# A helical minibinder against a fungal ubiquitin domain

The target is a ubiquitin-domain-containing protein from Dendrothele bispora, possibly just one domain of it.

Target sequence: MKVTIKTLQADSYQIDAEPTDTIRVIKSKIEESQGFSARLQKIIFSGLILKDDDRTLESYGFSEDKFLILMINQVCIASKGHSMVFFEQSSSAEKSKK

Starting binder, 82 residues: SKIETIKMLIILLKLMVGNKENSREDYEEVAEDIAPAFEMIGERELERELEKRSRGKPKEELVKIFKEFIKKLEKLLKELQQ

Computed backbone of the complex, before any changes:
């Protein structure tokens, strides 16, 4: 079946999946398709964050006429000790100026 | 587009408020994770306000805050569509 993925940046695309695919498999397919690390993915269906990677897509009540919202967790760069890593305040950070 | 991103934010926030299974931590996580979308629409003041007001709040207040921000986004959407 086709699973519609939407983002807050208004991107929309589809992946091929089965209703019996687990959330873990869904995240892997998104990573293969779009390059976003599965670990950083947050998938929301019908206002519920899909937290149990071992549950199937259909067990959350998904059907092909619906869509998933994908967000990418940006927190991995913050607060890992000194909490300023995302700011590119490090002296040799190559983050382009804005 | 900016209008489309605002529509997606409204959809997400409405769905979150309507689903009672989400935890307090889920609301806080979403408030942080939507910041890039607010920056994309040029509303970083709203983004800062949402994060600041959401930090450390119980679920009941987070629901009210999210409802308030839905109204703010709906107003912005109407202004951009005139």
């Amino acid at each position: 079946m086709k699973v519609t993925i939407k983002t807050l940046q208004a991107d929309s695309y589809q992946i091929d999946a089965e209703p019996t695919d687990t959330i873990r498999v869904i995240k892997s397919k998104i990573e293969e398709s779009q390059g976003f690390s599965a670990r950083l993915q947050k998938i929301i269906f019908s206002g519920l964050i899909l937290k149990d990677d071992d549950r199937t897509l259909e067990s959350y009540g998904f059907s092909e006429d619906k869509f998933l919202i994908l967000m990418i967790n940006q927190v991995c760069i913050a607060s890992k000790g000194h909490s300023m890593v995302f700011f590119e305040q490090s002296s040799s950070a190559e983050k382009s100026k804005k | 587009s900016k209008i489309e991103t605002i529509k997606m934010l409204i959809i997400l926030l409405k769905l979150m408020v309507g689903n009672k299974e989400n935890s307090r931590e889920d609301y806080e996580e979403v408030a942080e994770d939507i910041a890039p979308a607010f920056e994309m629409i040029g509303e970083r003041e709203l983004e800062r306000e949402l994060e600041k007001r959401s930090r450390g709040k119980p679920k009941e207040e987070l629901v009210k805050i999210f409802k308030e921000f839905i109204k703010k986004l709906e107003k912005l959407l109407k202004e951009l569509q005139q």

The site is a hydrophobic patch formed by the target's Leu8, Ile44, Ile69 and Met71, bordered by its Ser46–Lys51 loop and Lys42. The binder meets it with helix 1, helix 2 and their connecting loop. All structures and binding effects here are predictions and could be mistaken. Each mutant is built from, and compared with, the template, meaning the best binder so far.

## The hydrophobic patch and its rim

In L15E+E32M, the old Leu15 rests on target Ser46 and Glu32 grazes target Val75. This mutant is predicted to bind about as well as the template, which stays. Glu15 keeps the Ser46 contact and hydrogen-bonds to the target's Gly47 backbone, while Met32 finds no steady partner. Both sites seem to allow some change.

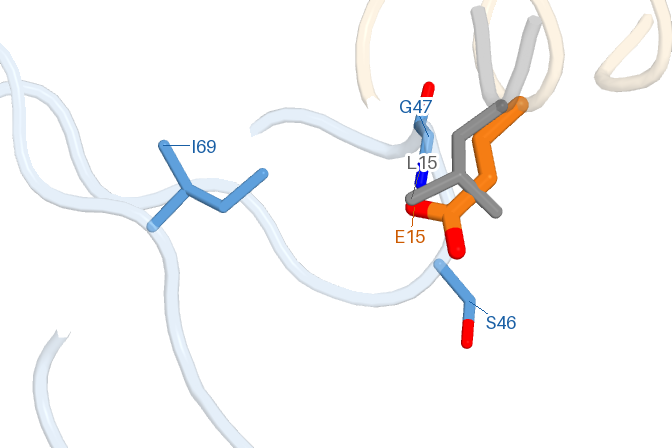
L15E beside target Ser46, Gly47 and Ile69, with the old side chain gray, the new one orange and target residues blue, as in every close-up. Each close-up shows one of several predicted models, with close polar atoms joined by dashes; the description keeps to bonds found in a majority of the models.

L12Y+S23I replaces Leu12, which touches target Leu8, Ile44, Ile69 and Met71, and Ser23, which brushes target Lys51. The takeaway is that predicted binding deteriorates sharply. No reliable bound arrangement emerges. A larger, more polar side chain at the patch's center is a plausible cause, though S23I may contribute.

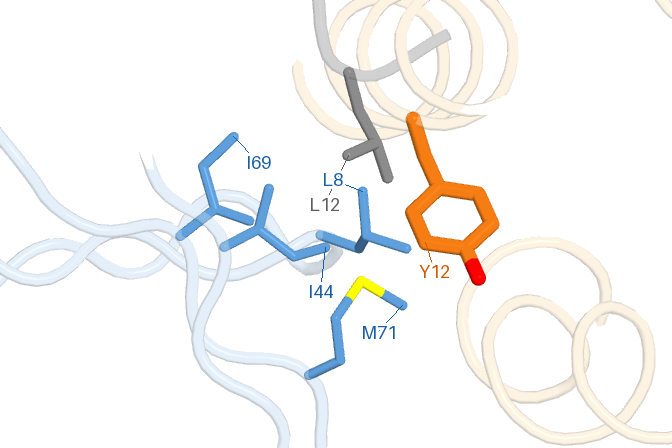
L12Y among target Leu8, Ile44, Ile69 and Met71.

N22L+E32W+D33H+A37F alters Glu32 along with Asn22, which hydrogen-bonds to the target's Gly47 backbone, Asp33, which pairs with target Lys42, and Ala37, which touches target Leu8. With these mutations, the binder is expected to bind less strongly. Leu22 and His33 stay against their neighbors, Phe37 also reaches target Gln9, and Trp32 holds nothing. The hydrogen bond and salt bridge are gone, and the added bulk apparently does not compensate.

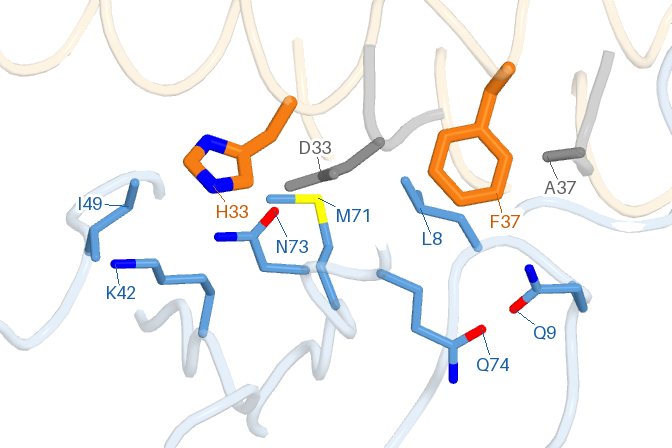
D33H and A37F near target Leu8, Gln9, Lys42 and Met71.

S1D+L12G+L15V+N19S changes Leu12 and Leu15, plus Ser1, which skims target Ala10, and Asn19, which hydrogen-bonds to the target's Ser46 backbone. The model suggests that affinity ends up far lower than before. The binder has no convincing placement. Glycine removes the central side chain and favors helices poorly, making it a suspect among the four.

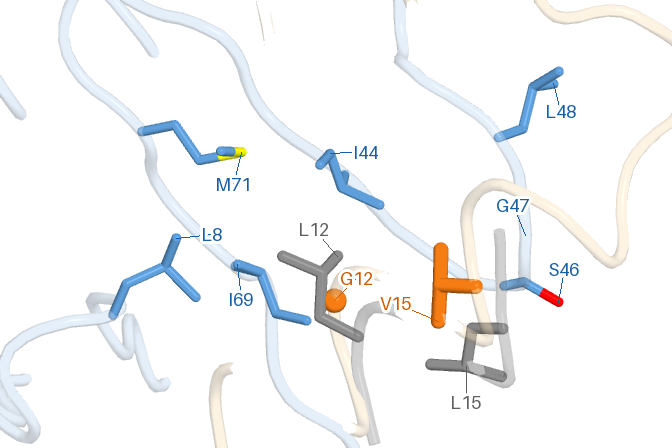
L15V and L12G facing target Leu8, Ile44, Ser46, Ile69 and Met71.

E4V+L12H+N19D+D33E revisits Leu12 on the patch, Asn19 at target Ser46 and Asp33 at target Lys42, and adds Glu4, at the fringe of target Ala10. The prediction is a large affinity loss. Again the complex is too uncertain to read. Polar histidine plausibly suits the greasy patch poorly, but its effect is not isolated.

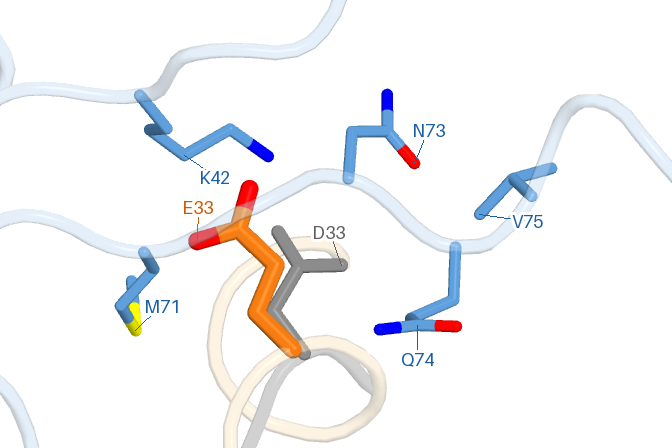
D33E near target Lys42, Met71 and Asn73, with the mutant laid onto the template's pose.

## The edges of the site

E21D+P36H replaces Glu21, which only grazes target Leu48, and Pro36, which lies against target Gln74. The mutant is expected to bind about equally, and the template stays. Asp21 remains marginal and His36 drifts from Gln74, suggesting that neither original residue contributes much.

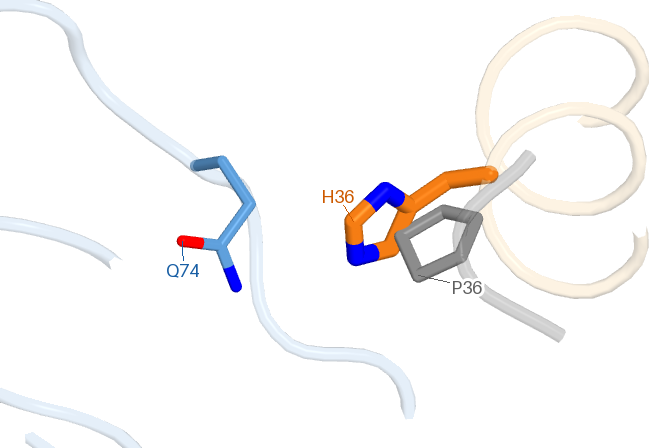
P36H beside target Gln74, with the old binder laid onto the new pose.

T5W+L15Y changes Thr5, which hydrogen-bonds to the target's Leu8 backbone, and Leu15, on target Ser46. Here predicted binding deteriorates greatly. Trp5 lies on target Gln9 without that bond, and Tyr15 spreads over target Ser46, Gly47 and Phe67. The binder's Leu12 and Ala37 both lose target Leu8, so the rings may gain peripheral contact at the center's expense.

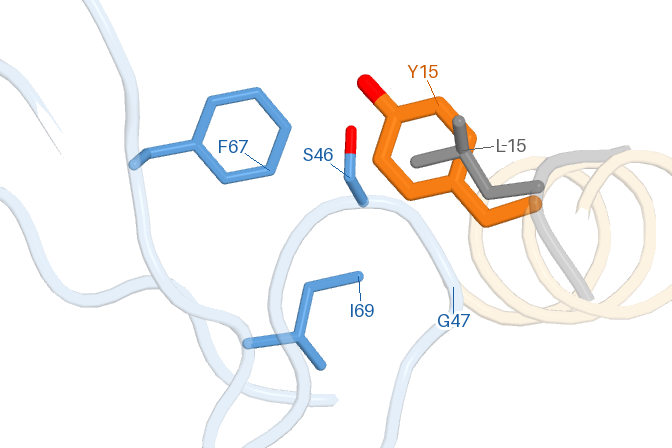
L15Y against target Ser46, Gly47 and Phe67.

In D26F+A37P, the old Asp26 touches target Ile49 and forms a salt bridge with target Lys51, while Ala37 sits on target Leu8. So mutated, the binder is expected to bind far less strongly. Phe26 reaches target Ile44 and Ile49 but cannot pair with lysine. Pro37 keeps its contact yet may distort helix 2, and the binder's Thr5 loses its hydrogen bond.

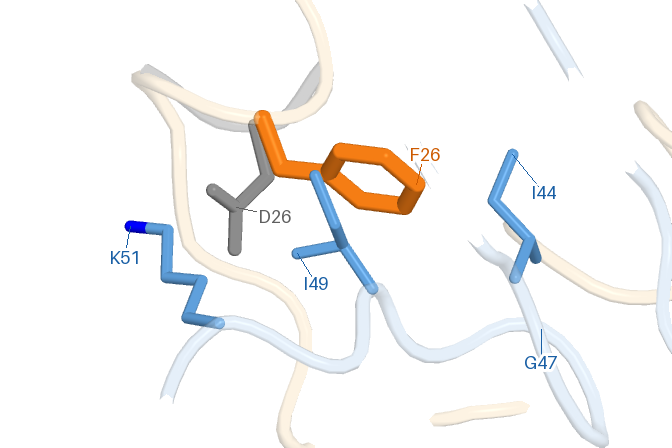
D26F near target Ile44, Ile49 and Lys51.

## The polar contacts around the patch

N19D+D33E changes only Asn19, bonded to the target's Ser46 backbone, and Asp33, paired with target Lys42. The model puts affinity lower than before. Glu33 keeps the salt bridge, but Asp19 loses the hydrogen bond, probably because a carboxylate cannot donate one to a backbone carbonyl. The predicted loss is milder than with E4V and L12H included, so those two together do further harm.

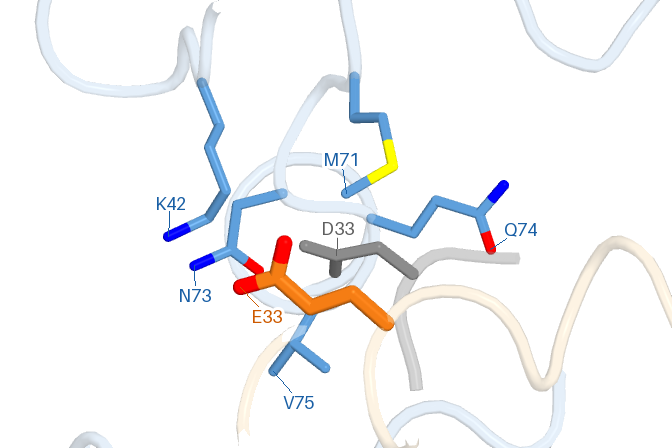
D33E beside target Lys42 and Met71.

T5L+E21V+D26N+D33N removes Thr5's bond to target Leu8, the marginal Glu21, and the aspartates paired with target Lys51 and Lys42. A large affinity loss is predicted. Leu5 touches Leu8 without bonding, Val21 has no regular partner, Asn26 pulls away, and Asn33 stays in contact without a salt bridge. Losing several polar anchors together may loosen the fit, as binder Leu12 also leaves target Leu8.

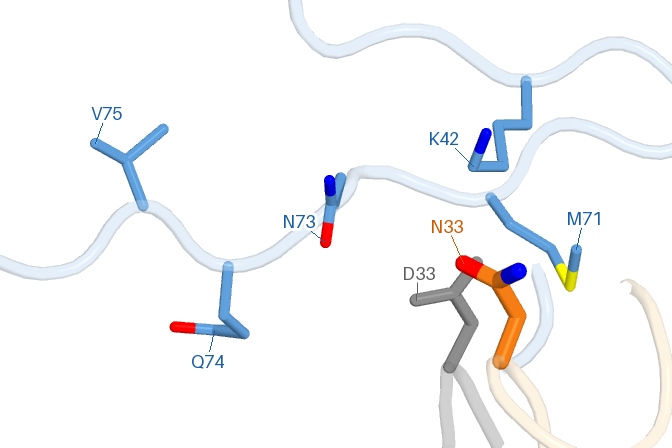
D33N beside target Lys42 and Met71.

T5I+N22R replaces Thr5 and Asn22, which hydrogen-bond to the target backbone at Leu8 and Gly47. This mutant is predicted to bind much worse. Ile5 shifts onto target Gln9, and Arg22 only skims target Gly47 and Leu48. Both bonds vanish, which suggests that these short polar side chains help hold the binder in register.

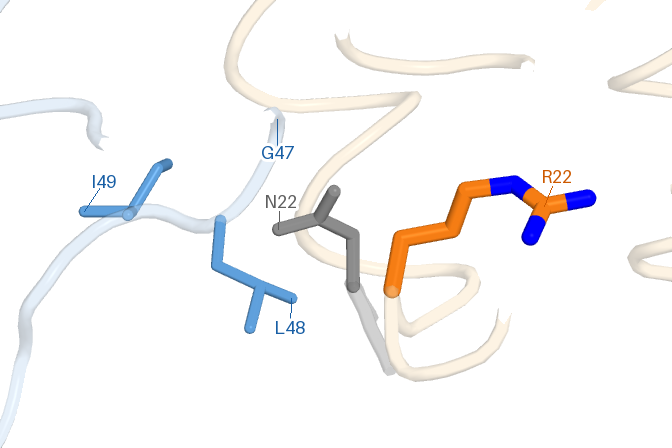
N22R near target Gly47, Leu48 and Ile49.

E4T+I11V+L15P+E21T alters Leu15, on target Ser46, and three residues that lightly brush target Ala10, Phe67 and Leu48, respectively. The upshot is that predicted binding deteriorates. Thr4 and Val11 make closer contact, Pro15 still meets Ser46, and Thr21 stays marginal. However, binder Asn19 loses its hydrogen bond and Leu12 loses target Leu8, perhaps because proline disturbs helix 1.

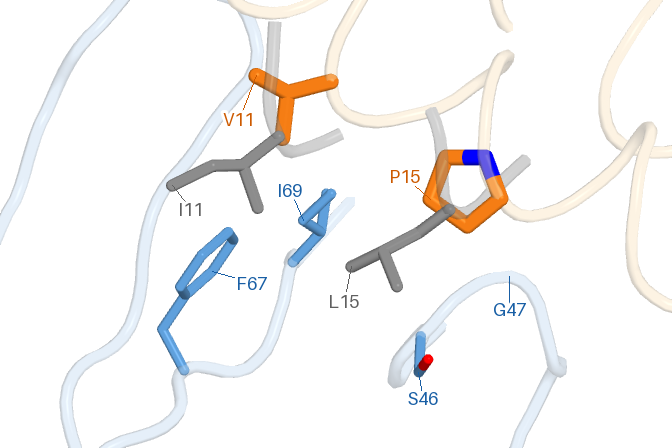
L15P and I11V near target Ser46, Gly47, Phe67 and Ile69.

## Helix 2 and the connecting loop

E21D+V30A pairs the marginal Glu21 with Val30, which sits against target Met71. With this pair, the binder is expected to bind much less strongly. Asp21 has no steady partner, and Ala30 leaves Met71, only grazing target Ile49. Since E21D was tolerated alongside P36H, V30A is the likelier cause, perhaps by leaving a gap at the patch's edge.

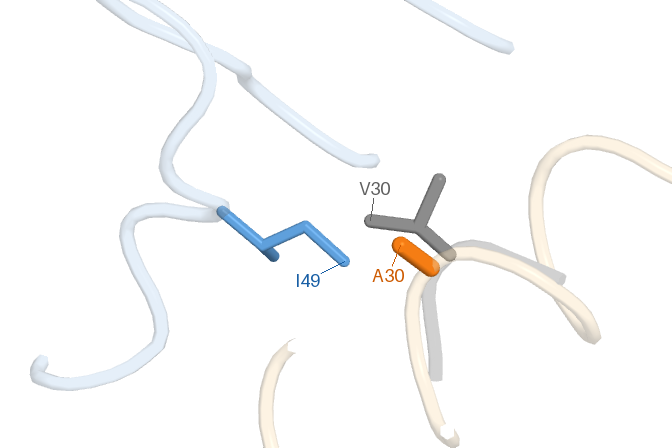
V30A near target Ile49, with the old binder laid onto the new pose.

E29L+D33Q replaces Glu29 and Asp33, both salt-bridged to target Lys42. The model leaves affinity about where it was, and the template stays. Leu29 lies along Lys42 and Gln33 touches target Met71. The bridges appear dispensable, possibly because exposed charge pairs gain little over contact with water and leucine can use lysine's hydrocarbon stem.

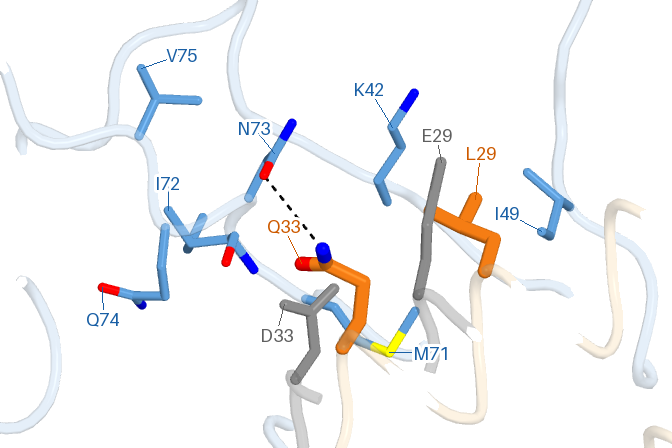
D33Q and E29L around target Lys42 and Met71.

L9M+N19R changes Leu9, which touches target Leu8, and Asn19, bonded to the target's Ser46 backbone. The prediction is an affinity gain, and this mutant becomes the template. Met9 recedes from Leu8, while Arg19 keeps the hydrogen bond and contact with target Gly47. Arginine can donate to a backbone carbonyl as asparagine does, but the contacts do not explain the gain or say which mutation supplies it.

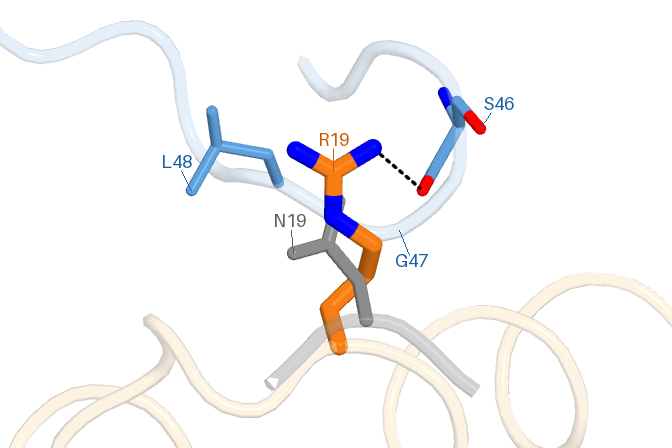
N19R against target Ser46, Gly47 and Leu48.

## Both helices across the site

On this template, L12Y+L15Q+P36E+A37M alters Leu12 on the patch, Leu15 at target Ser46, Pro36 near target Gln9 and Gln74, and Ala37 at target Leu8. The mutant is predicted to bind worse. Tyr12 keeps leucine's partners, so tyrosine can be accommodated. Gln15 bonds to the target's Gly47 backbone, Glu36 grazes target Met84, and Met37 adds target Gln9. Yet binder Thr5 loses its hydrogen bond and Ile34 leaves target Leu8, suggesting that the larger side chains shift the fit.

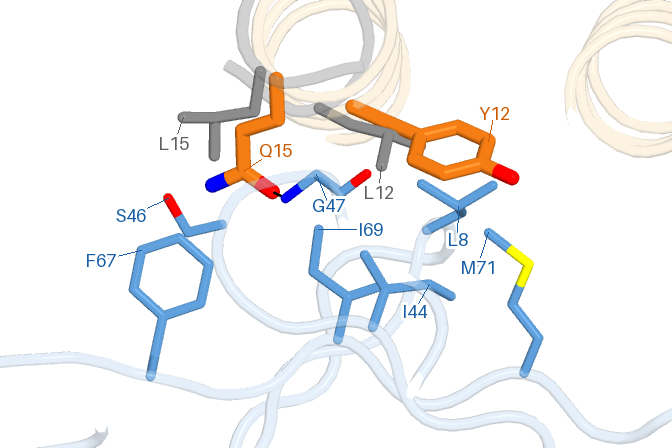
L12Y and L15Q facing target Leu8, Ile44, Ser46, Gly47, Ile69 and Met71.

D33H+P36N replaces the lightly engaged Pro36 and Asp33, which in this template pairs with target Lys42 and bonds to the target's Gln74 backbone. Predicted binding holds steady, and the template stays. His33 settles on target Met71, Asn36 finds no lasting partner, and binder Glu29 gains a hydrogen bond to target Asn73. The exchanges may roughly cancel.

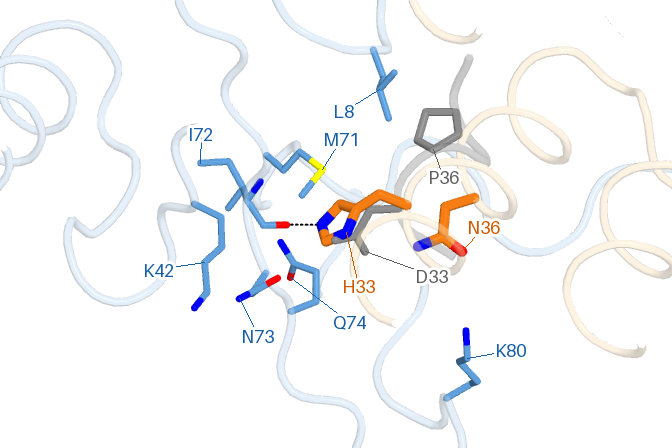
D33H and P36N near target Lys42, Met71, Asn73 and Gln74.

E4G+E29M+D33H+P36N repeats that pair and also changes Glu4, barely in reach of target Ala10, and Glu29, salt-bridged to target Lys42. With all four, the binder is expected to bind more strongly, and it becomes the template. Gly4 stays marginal and Met29 lies along Lys42. His33 touches target Met71 and Ser90 and hydrogen-bonds to Asn73, while Asn36 meets target Ser91. Since D33H+P36N alone was neutral, the predicted gain needs E4G, E29M or both, perhaps by helping helix 2 engage the target's C-terminal stretch.

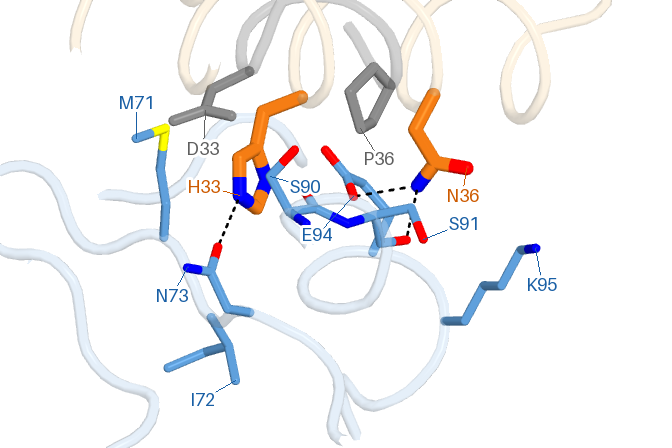
D33H and P36N near target Met71, Asn73, Ser90 and Ser91.

## What this target wants

The best design carries E4G+L9M+N19R+E29M+D33H+P36N. It has a confidently modelled interface and is predicted to bind far better than the starting binder.

Final binder: SKIGTIKMMIILLKLMVGRKENSREDYEMVAEHIANAFEMIGERELERELEKRSRGKPKEELVKIFKEFIKKLEKLLKELQQ

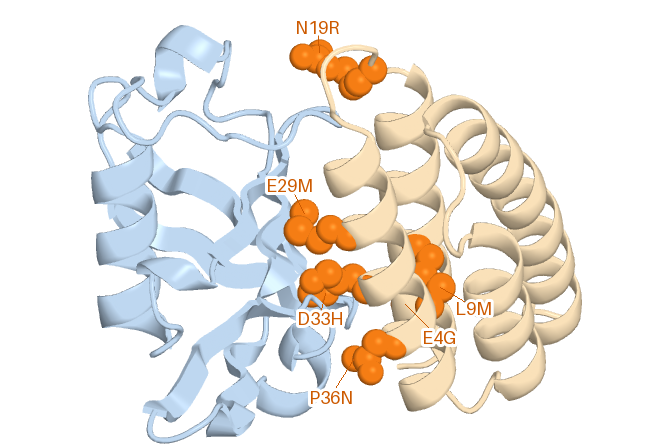
The final complex, with the target pale blue, the binder pale orange and side chains that differ from the start as orange spheres.

The predictions favor a hydrophobic center of moderate size: binder Met8 and Leu12 over the target's Leu8, Ile44 and Ile69, supported by Val30 and Ile34. Every mutant that changes Leu12 is predicted to fare worse, although each carries other mutations too.

Around that center, they favor short polar anchors. Binder Thr5 bonds to the target's Leu8 backbone, Asn22 bonds to its Gly47 backbone, and Asp26 pairs with its Lys51. At binder position 19, arginine, introduced with Met9, suits the target's Ser46 loop, though its hydrogen bond is not evident in the final model.

Near target Lys42, acidic partners appear optional. The favored combination has binder Met29 along the lysine, His33 at target Met71 and Asn73, and Asn36 at target Ser91. Binder positions 4, 21, 32 and 36 look comparatively permissive.

The predictions argue against trading the anchors at binder positions 5, 22 and 26 for greasy bulk, shrinking Val30, placing an acid at 19, or putting proline at 15 or 37. Most of these warnings come from combined mutations, but they share a pattern: new peripheral contacts seldom help predicted binding when the central packing or its anchors are lost.